# Designing a nanobody against the D-serine dehydratase transcriptional activator

The target is the D-serine dehydratase transcriptional activator of Gammaproteobacteria.

Target sequence: METLKELGTRLLNGWQLSKLYTFEVAARHESFALAAEELSLTPSAVSHRINQLEEELGIQLFVRSHRKVELTHEGKRVFWALKVLAG

Starting nanobody, numbered sequentially along the chain: QVQLQESGGGLVQAGGSLRLSCAASGTIRKIYYSGWYRQAPGKERELVAGILSSGSTDYADSVKGRFTISRDNAKNTVYLQMNSLKPEDTAVYYCAVNASLPSDPYSSTDYWGQGTQVTVSS

Predicted structure:
Amino acid sequence: METLKELGTRLLNGWQLSKLYTFEVAARHESFALAAEELSLTPSAVSHRINQLEEELGIQLFVRSHRKVELTHEGKRVFWALKVLAG
Amino acid sequence: QVQLQESGGGLVQAGGSLRLSCAASGTIRKIYYSGWYRQAPGKERELVAGILSSGSTDYADSVKGRFTISRDNAKNTVYLQMNSLKPEDTAVYYCAVNASLPSDPYSSTDYWGQGTQVTVSS
Repeated sequence: METLKELGTRLLNGWQLSKLYTFEVAARHESFALAAEELSLTPSAVSHRINQLEEELGIQLFVRSHRKVELTHEGKRVFWALKVLAG
Repeated sequence: QVQLQESGGGLVQAGGSLRLSCAASGTIRKIYYSGWYRQAPGKERELVAGILSSGSTDYADSVKGRFTISRDNAKNTVYLQMNSLKPEDTAVYYCAVNASLPSDPYSSTDYWGQGTQVTVSS
């Protein structure tokens, strides 16, 4: 499967850079509330951007719990792919 | 300012093991994630293993089952245990740490080590 290569190409060429940034911040903090604080957004706006990105990619990026958001397998692949491309 | 000190590289025969260490020094507010990357001559740098502050890990498919990333938070040190080494694992291995400083708690900065050579002979 070439899902990671396809995601990398789409992420580099797409209009989705602001949503990917929102995802990176949320993943780094493992918290939508802390990501919202950094981004000067509401937690619901962060969640909405993540939901839109998930729909556009056709995958779930987070498994949400009461106090902690965790990356799914696919979410880990996207997150670490961003770190390879950015680094 | 954060500084990384890598150690543990060297020459080893195929099937052998090495343990890389990366100690972060300086005043750190929070380490968001750490990782090991590698780059062989003429190749692009690739992620080998990463670990988030929660302990969540991810690995390159080529190293799963052979390599283990771990950390010691008391020492601000991240490790890569490399078992069953193969000649294709030969590369310069780089430690990376993403952290915020007390002076700027909302920023995050990638800090990179100098790299350590791992050579696996057949």

All structures and outcomes here are computed predictions, untested by experiment.

## CDR1, CDR3 and the surface around target Arg28

What happens when the starting nanobody takes the mutations Ser56Asn and Ser108Glu?

Predicted affinity falls sharply, and both are dropped. Binder Ser56 grazes target Lys76, while Ser108 rests against target Arg28. Glutamate might seem a natural partner for arginine, but the variant has no reliable modelled position from which to explain the loss.

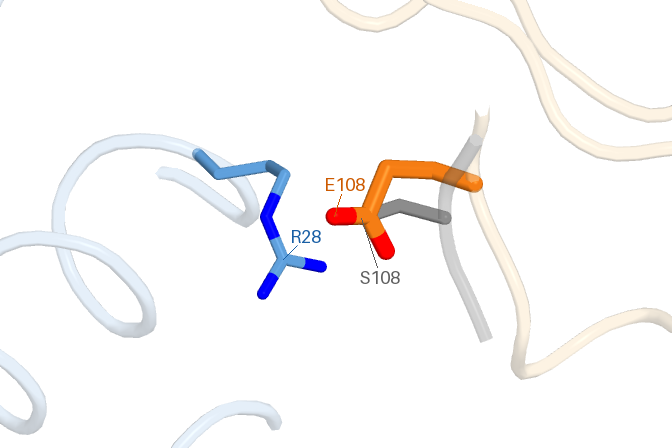
Ser108Glu beside target Arg28, with the old side chain gray, the new one orange and the target blue. Throughout, dashed lines are the polar contacts of just the one model drawn; some don't hold up in repeat predictions, and the text doesn't count them.

How does the starting nanobody respond to Tyr32Leu, Asn98Asp and Tyr106His?

The modelled interaction gets stronger, and this becomes the working design. Binder Leu32 packs against target Arg28 and His29 as tyrosine did, and position 98 remains peripheral. His106 keeps the hydrogen bond to target Glu37, with less packing there and none on Glu38. Elsewhere, binder Tyr37, Leu52 and Trp112 gain contacts, while Ser53 and Ser108 lose some. No single mutation can take the credit.

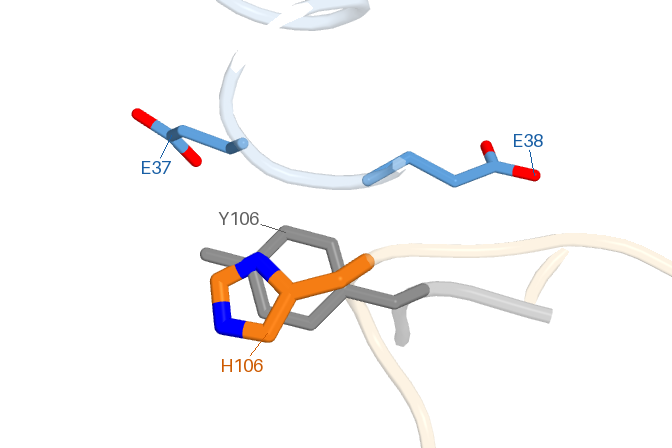
Tyr106His beside target Glu37 and Glu38.

What do Leu32Asp and Tyr59Phe do to the working design?

The pair is predicted to be very harmful and is discarded. Binder Asp32 loses leucine's contact with target His29 and only brushes Arg28, despite their opposite charges. Position 59 makes no lasting contact either way, so lost packing at 32 is the likelier cause.

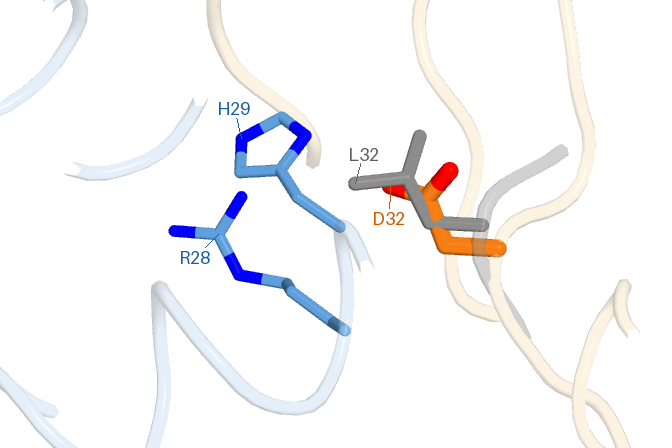
Leu32Asp beside target Arg28 and His29.

## The helix around target Trp80

How does a design with Tyr33His and Asp58Tyr fare?

It scores above the working design and replaces it. Binder His33 preserves tyrosine's packing against target Arg28, Phe79, Trp80 and Lys83, and its hydrogen bond to Lys83. Where Asp58 meets target Lys76 and Trp80, Tyr58 also reaches His73 and Arg77. A broad ring suits these aromatic and long, basic side chains, which may explain the gain, although neither mutation is tested alone.

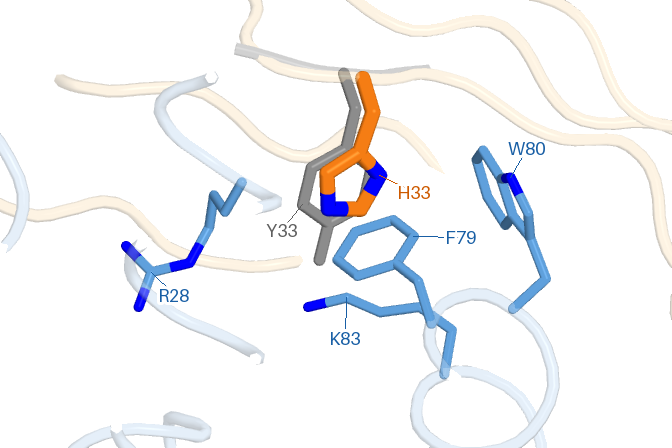
Tyr33His among target Arg28, Phe79, Trp80 and Lys83.

What follows from His33Arg, Thr57Glu and Asp98Arg?

Predicted affinity falls steeply, so the working design stays. Before the change, binder His33 nestles against the helix, Thr57 makes a backbone hydrogen bond to target Lys76, and Asp98 skims target Arg28. The variant cannot be placed with confidence. Repulsion between the new arginines and target Arg28 and Lys83 is one possibility.

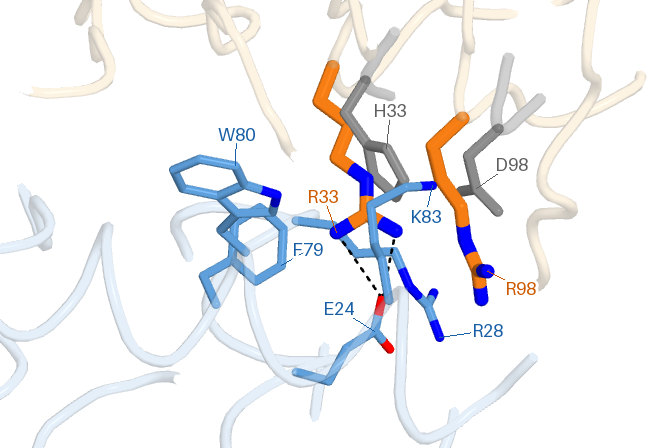
His33Arg and Asp98Arg with target Glu24, Arg28, Phe79, Trp80 and Lys83.

Where do Leu32Phe and Tyr58Asp leave the nanobody?

It scores far below the working design. Binder Phe32 retains leucine's partners, but Asp58 gives up target His73 and Arg77. Reduced coverage of the helix plausibly contributes, and a new salt bridge from binder Asp98 to target Arg28 does not rescue the design.

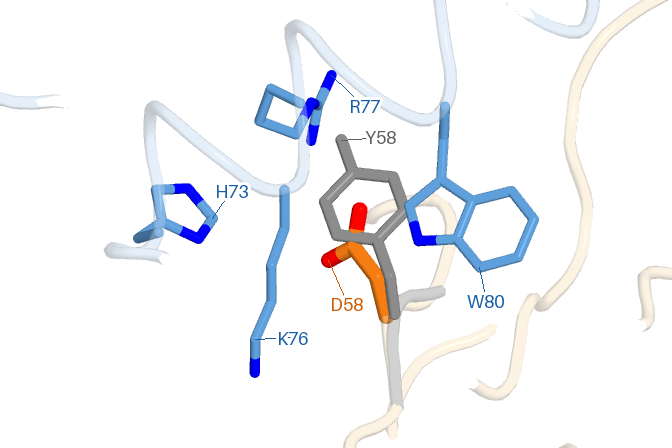
Tyr58Asp with target His73, Lys76, Arg77 and Trp80.

## CDR1 and CDR2 near target His29 and Glu30

What is the effect of Ser54Lys with Thr57Tyr?

The modelled interaction gets much weaker. Binder Ser54 hydrogen-bonds to target Glu30 through both backbone and side chain, whereas lysine packs there with only the backbone bond. Tyr57 loses threonine's backbone bond to target Lys76, and the nanobody shifts. The larger residues may disturb the fit these bonds need.

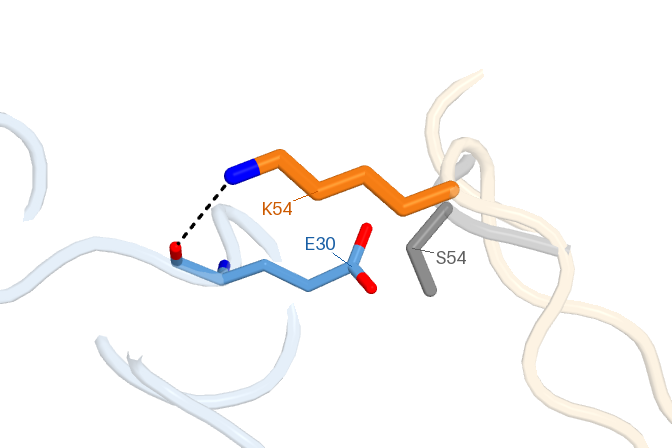
Ser54Lys beside target Glu30.

How do Leu32Ser and Ser34Asn affect the prediction?

They are predicted to be harmful. Binder Ser32 touches target Arg28 but no longer His29, probably because it is too short, while position 34 still only grazes target Trp80. Binder His33 and His106 also lose their hydrogen bonds to the target.

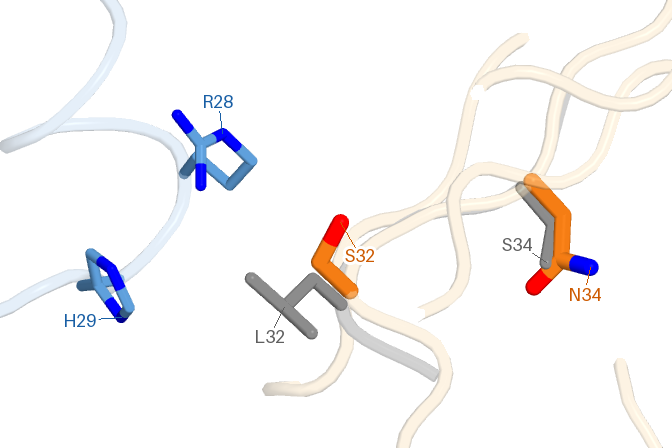
Leu32Ser and Ser34Asn with target Arg28 and His29.

What comes of pairing Ser53Tyr with Tyr58Gly?

Predicted affinity falls a long way. In the working design, binder Ser53 hardly meets target Glu30, while Tyr58 lies along the Trp80 helix. Glycine leaves no side chain to cover that helix, a plausible cost, though no dependable model of the complex emerges to confirm it.

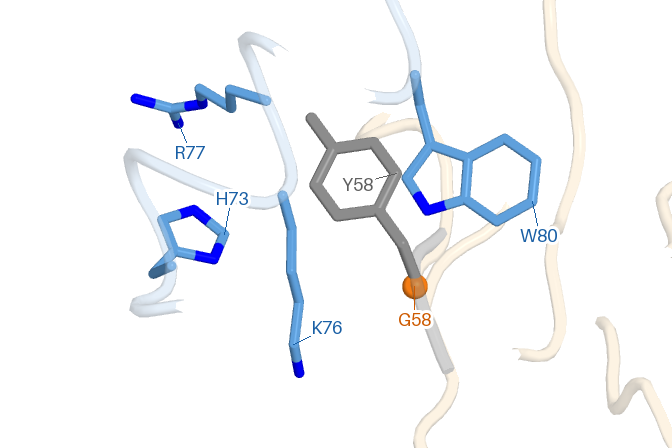
Tyr58Gly, overlaid on the working design's pose, with target His73, Lys76, Arg77 and Trp80.

How does a design carrying Leu52Tyr, Ser54Tyr and Asp110Glu compare?

It scores far below the working design. Binder Leu52 ordinarily fits among target Glu30, Phe79 and Trp80, with Ser54 bonded to Glu30 and Asp110 at the fringe of target Lys83. Two tyrosines may crowd the Glu30 loop, but the variant's placement is too uncertain to tell.

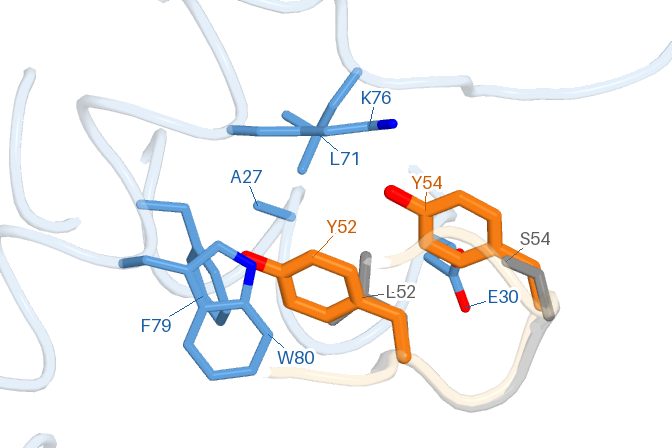
Leu52Tyr and Ser54Tyr, overlaid on the working design's pose, with target Ala27, Glu30, Leu71, Lys76, Phe79 and Trp80.

What happens with Ser54Asp and Tyr58Leu?

The modelled interaction becomes far weaker. Binder Asp54 keeps the backbone bond to target Glu30 but trades serine's side-chain bond for a close, presumably repulsive, pair of negative charges. Leu58 retains tyrosine's partners except target His73. Either change could matter, and a new salt bridge from binder Glu44 to target Lys5 fails to compensate.

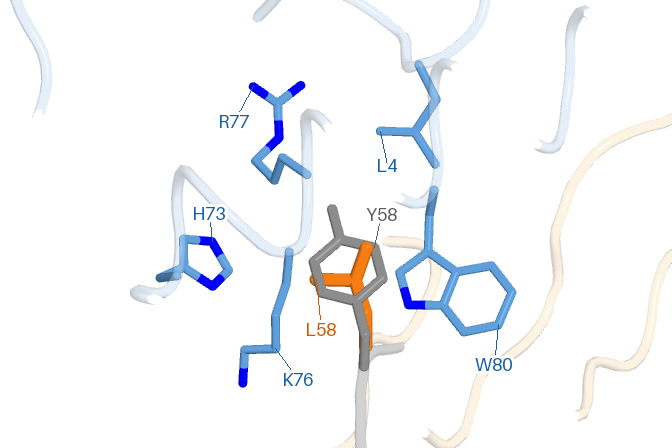
Tyr58Leu with target Leu4, His73, Lys76, Arg77 and Trp80.

## Target Arg28, His29 and Glu37

What do Leu32Met, Ser34Thr and Ser108Gly do together?

Predicted affinity falls. Although hydrophobic like leucine, binder Met32 holds only target Arg28 and lets go of His29. Gly108 loses serine's hydrogen bond to target Arg28, and position 34 stays marginal. The binder's His106 bond to target Glu37 also disappears, so several losses may add up.

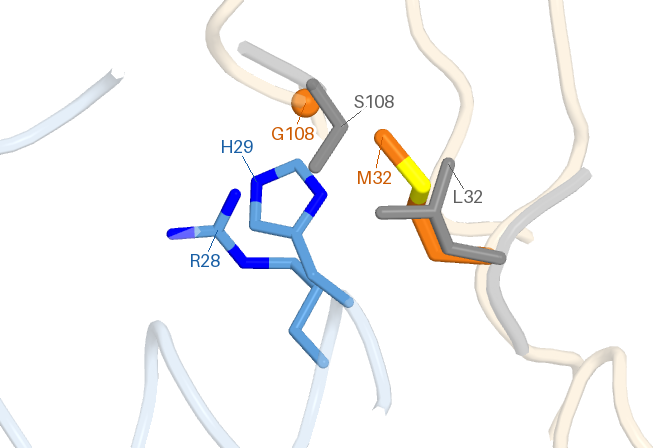
Leu32Met and Ser108Gly with target Arg28 and His29.

How does the nanobody take Leu32Gln, Ser34Met and His106Asn?

This design scores below the working one. Binder Gln32 keeps target Arg28 but misses His29, and Met34, like serine, scarcely reaches target Trp80. Asn106 gives up histidine's hydrogen bond and packing with target Glu37, merely brushing Glu38. The changes at 32 and 106 are both plausible causes.

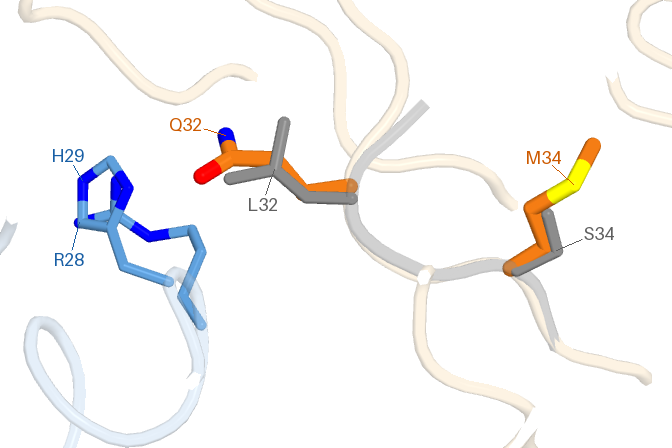
Leu32Gln and Ser34Met with target Arg28 and His29.

## The aromatic patch at target Phe79 and Trp80

What results from His33Tyr, Gly50Met and Leu52Arg?

The combination is predicted to be very harmful. No trustworthy bound arrangement is found. Binder Tyr33 makes histidine's contacts in earlier designs, so suspicion falls on the others: Met50 adds bulk where glycine skirts target Trp80, and Arg52 brings charge where leucine lies against target Phe79 and Trp80.

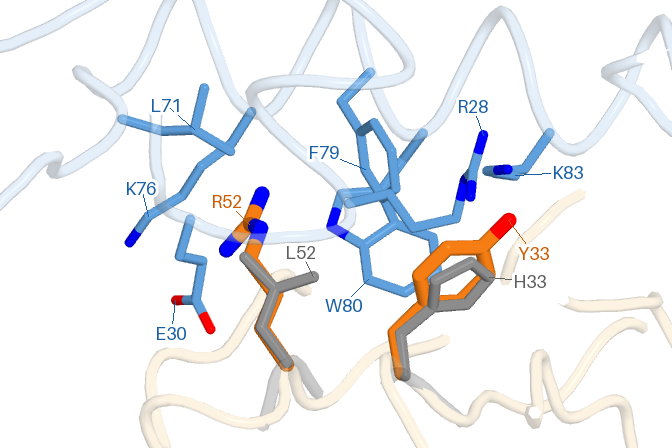
His33Tyr and Leu52Arg, overlaid on the working design's pose, with target Arg28, Glu30, Leu71, Lys76, Phe79, Trp80 and Lys83.

What about Gly50Leu, Ile51Lys and Ser53Gln?

Predicted affinity falls heavily. Binder Gly50 and Ile51 only graze target Trp80, as Ser53 does target Glu30, and the variant has no convincing placement. These faint contacts do not explain the loss, though added bulk or charge might distort CDR2.

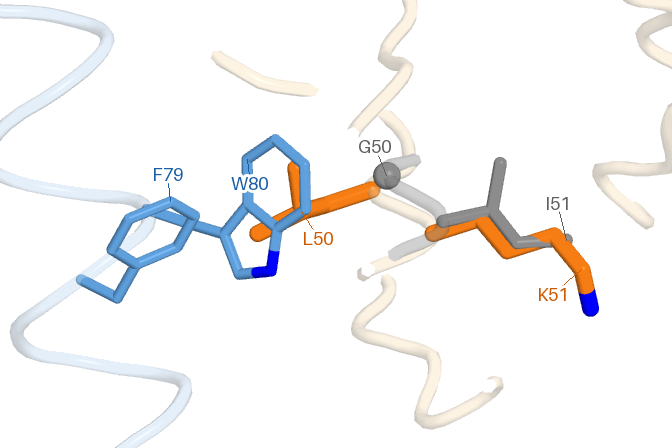
Gly50Leu and Ile51Lys, overlaid on the working design's pose, with target Phe79 and Trp80.

How do Ile51Leu, Leu52Gly and Ser107Phe fare?

The modelled interaction gets much weaker, and the bound geometry is unresolved. Binder Ile51 lightly touches target Trp80, and Ser107 skims target Arg28 and Glu38. Removing the Leu52 side chain from the aromatic patch looks the likeliest cost, although the other mutations may contribute.

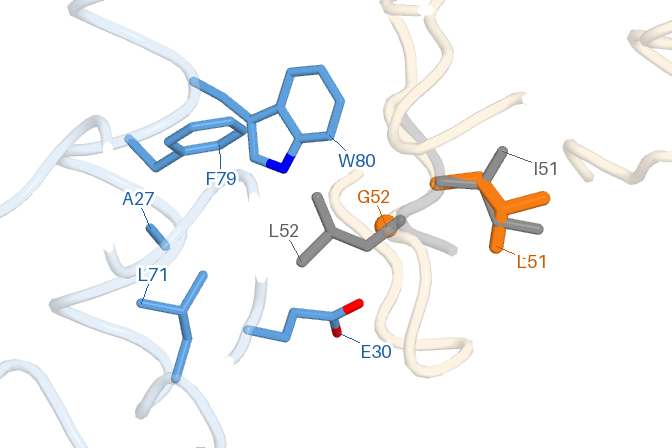
Leu52Gly and Ile51Leu, overlaid on the working design's pose, with target Ala27, Glu30, Leu71, Phe79 and Trp80.

What changes with His33Tyr, Tyr58Ser and Asp98Asn?

The result scores below the working design. Binder positions 33 and 98 keep their contacts, but Ser58 touches only target Trp80, losing His73, Lys76 and Arg77. This again suggests that the ring at 58 matters.

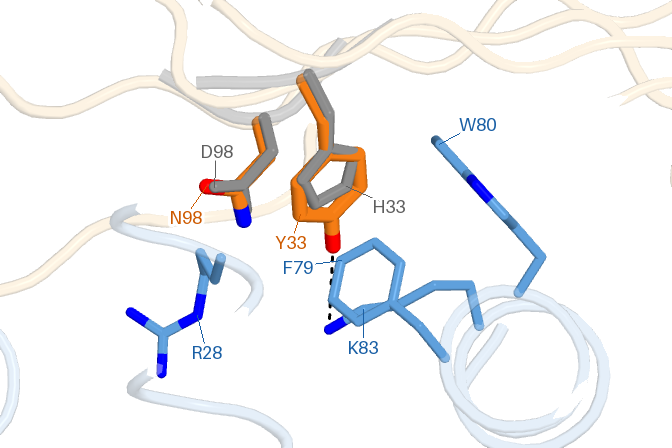
His33Tyr and Asp98Asn with target Arg28, Phe79, Trp80 and Lys83.

## The whole interface

The best design carries Tyr32Leu, Tyr33His, Asp58Tyr, Asn98Asp and Tyr106His. It scores far above the starting nanobody, and its interface is predicted with confidence.

Final sequence: QVQLQESGGGLVQAGGSLRLSCAASGTIRKILHSGWYRQAPGKERELVAGILSSGSTYYADSVKGRFTISRDNAKNTVYLQMNSLKPEDTAVYYCAVDASLPSDPHSSTDYWGQGTQVTVSS

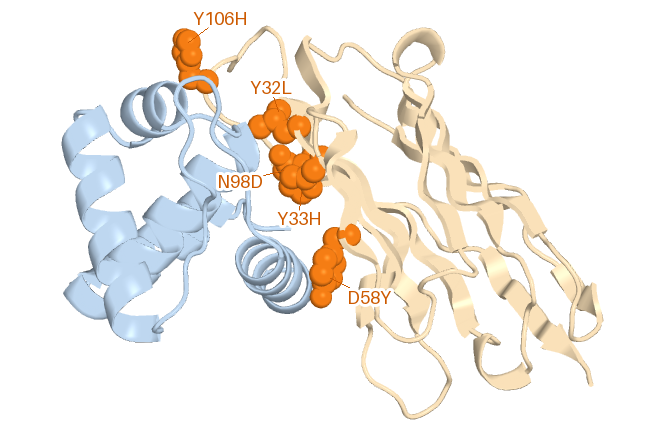
The final complex, with the target pale blue, the binder pale orange and side chains that differ from the start as orange spheres.

Because every design changes several residues, preferences at single positions are inferences. The predictions favor covering the target's Trp80 helix with tyrosine at binder position 58, leucine at 52, and a hydrogen-bonding ring, histidine or tyrosine, at 33. Framework Tyr37 and Leu47, never varied, add packing against target Val84 and Trp80, respectively.

Around that core, they favor leucine at 32, spanning target Arg28 and His29, and a small serine at 54, bonded to target Glu30. Binder Thr57, His106 and Ser108 supply hydrogen bonds to target Lys76, Glu37 and Arg28, respectively, the first through its backbone.

The predictions argue against losing the ring at 58, replacing Leu52, putting small or polar non-aromatic residues at 32, or adding bulk at 50, 53 and 54. They also discourage an acid next to target Glu30, and give no support to trading a close fit for a nearby opposite charge.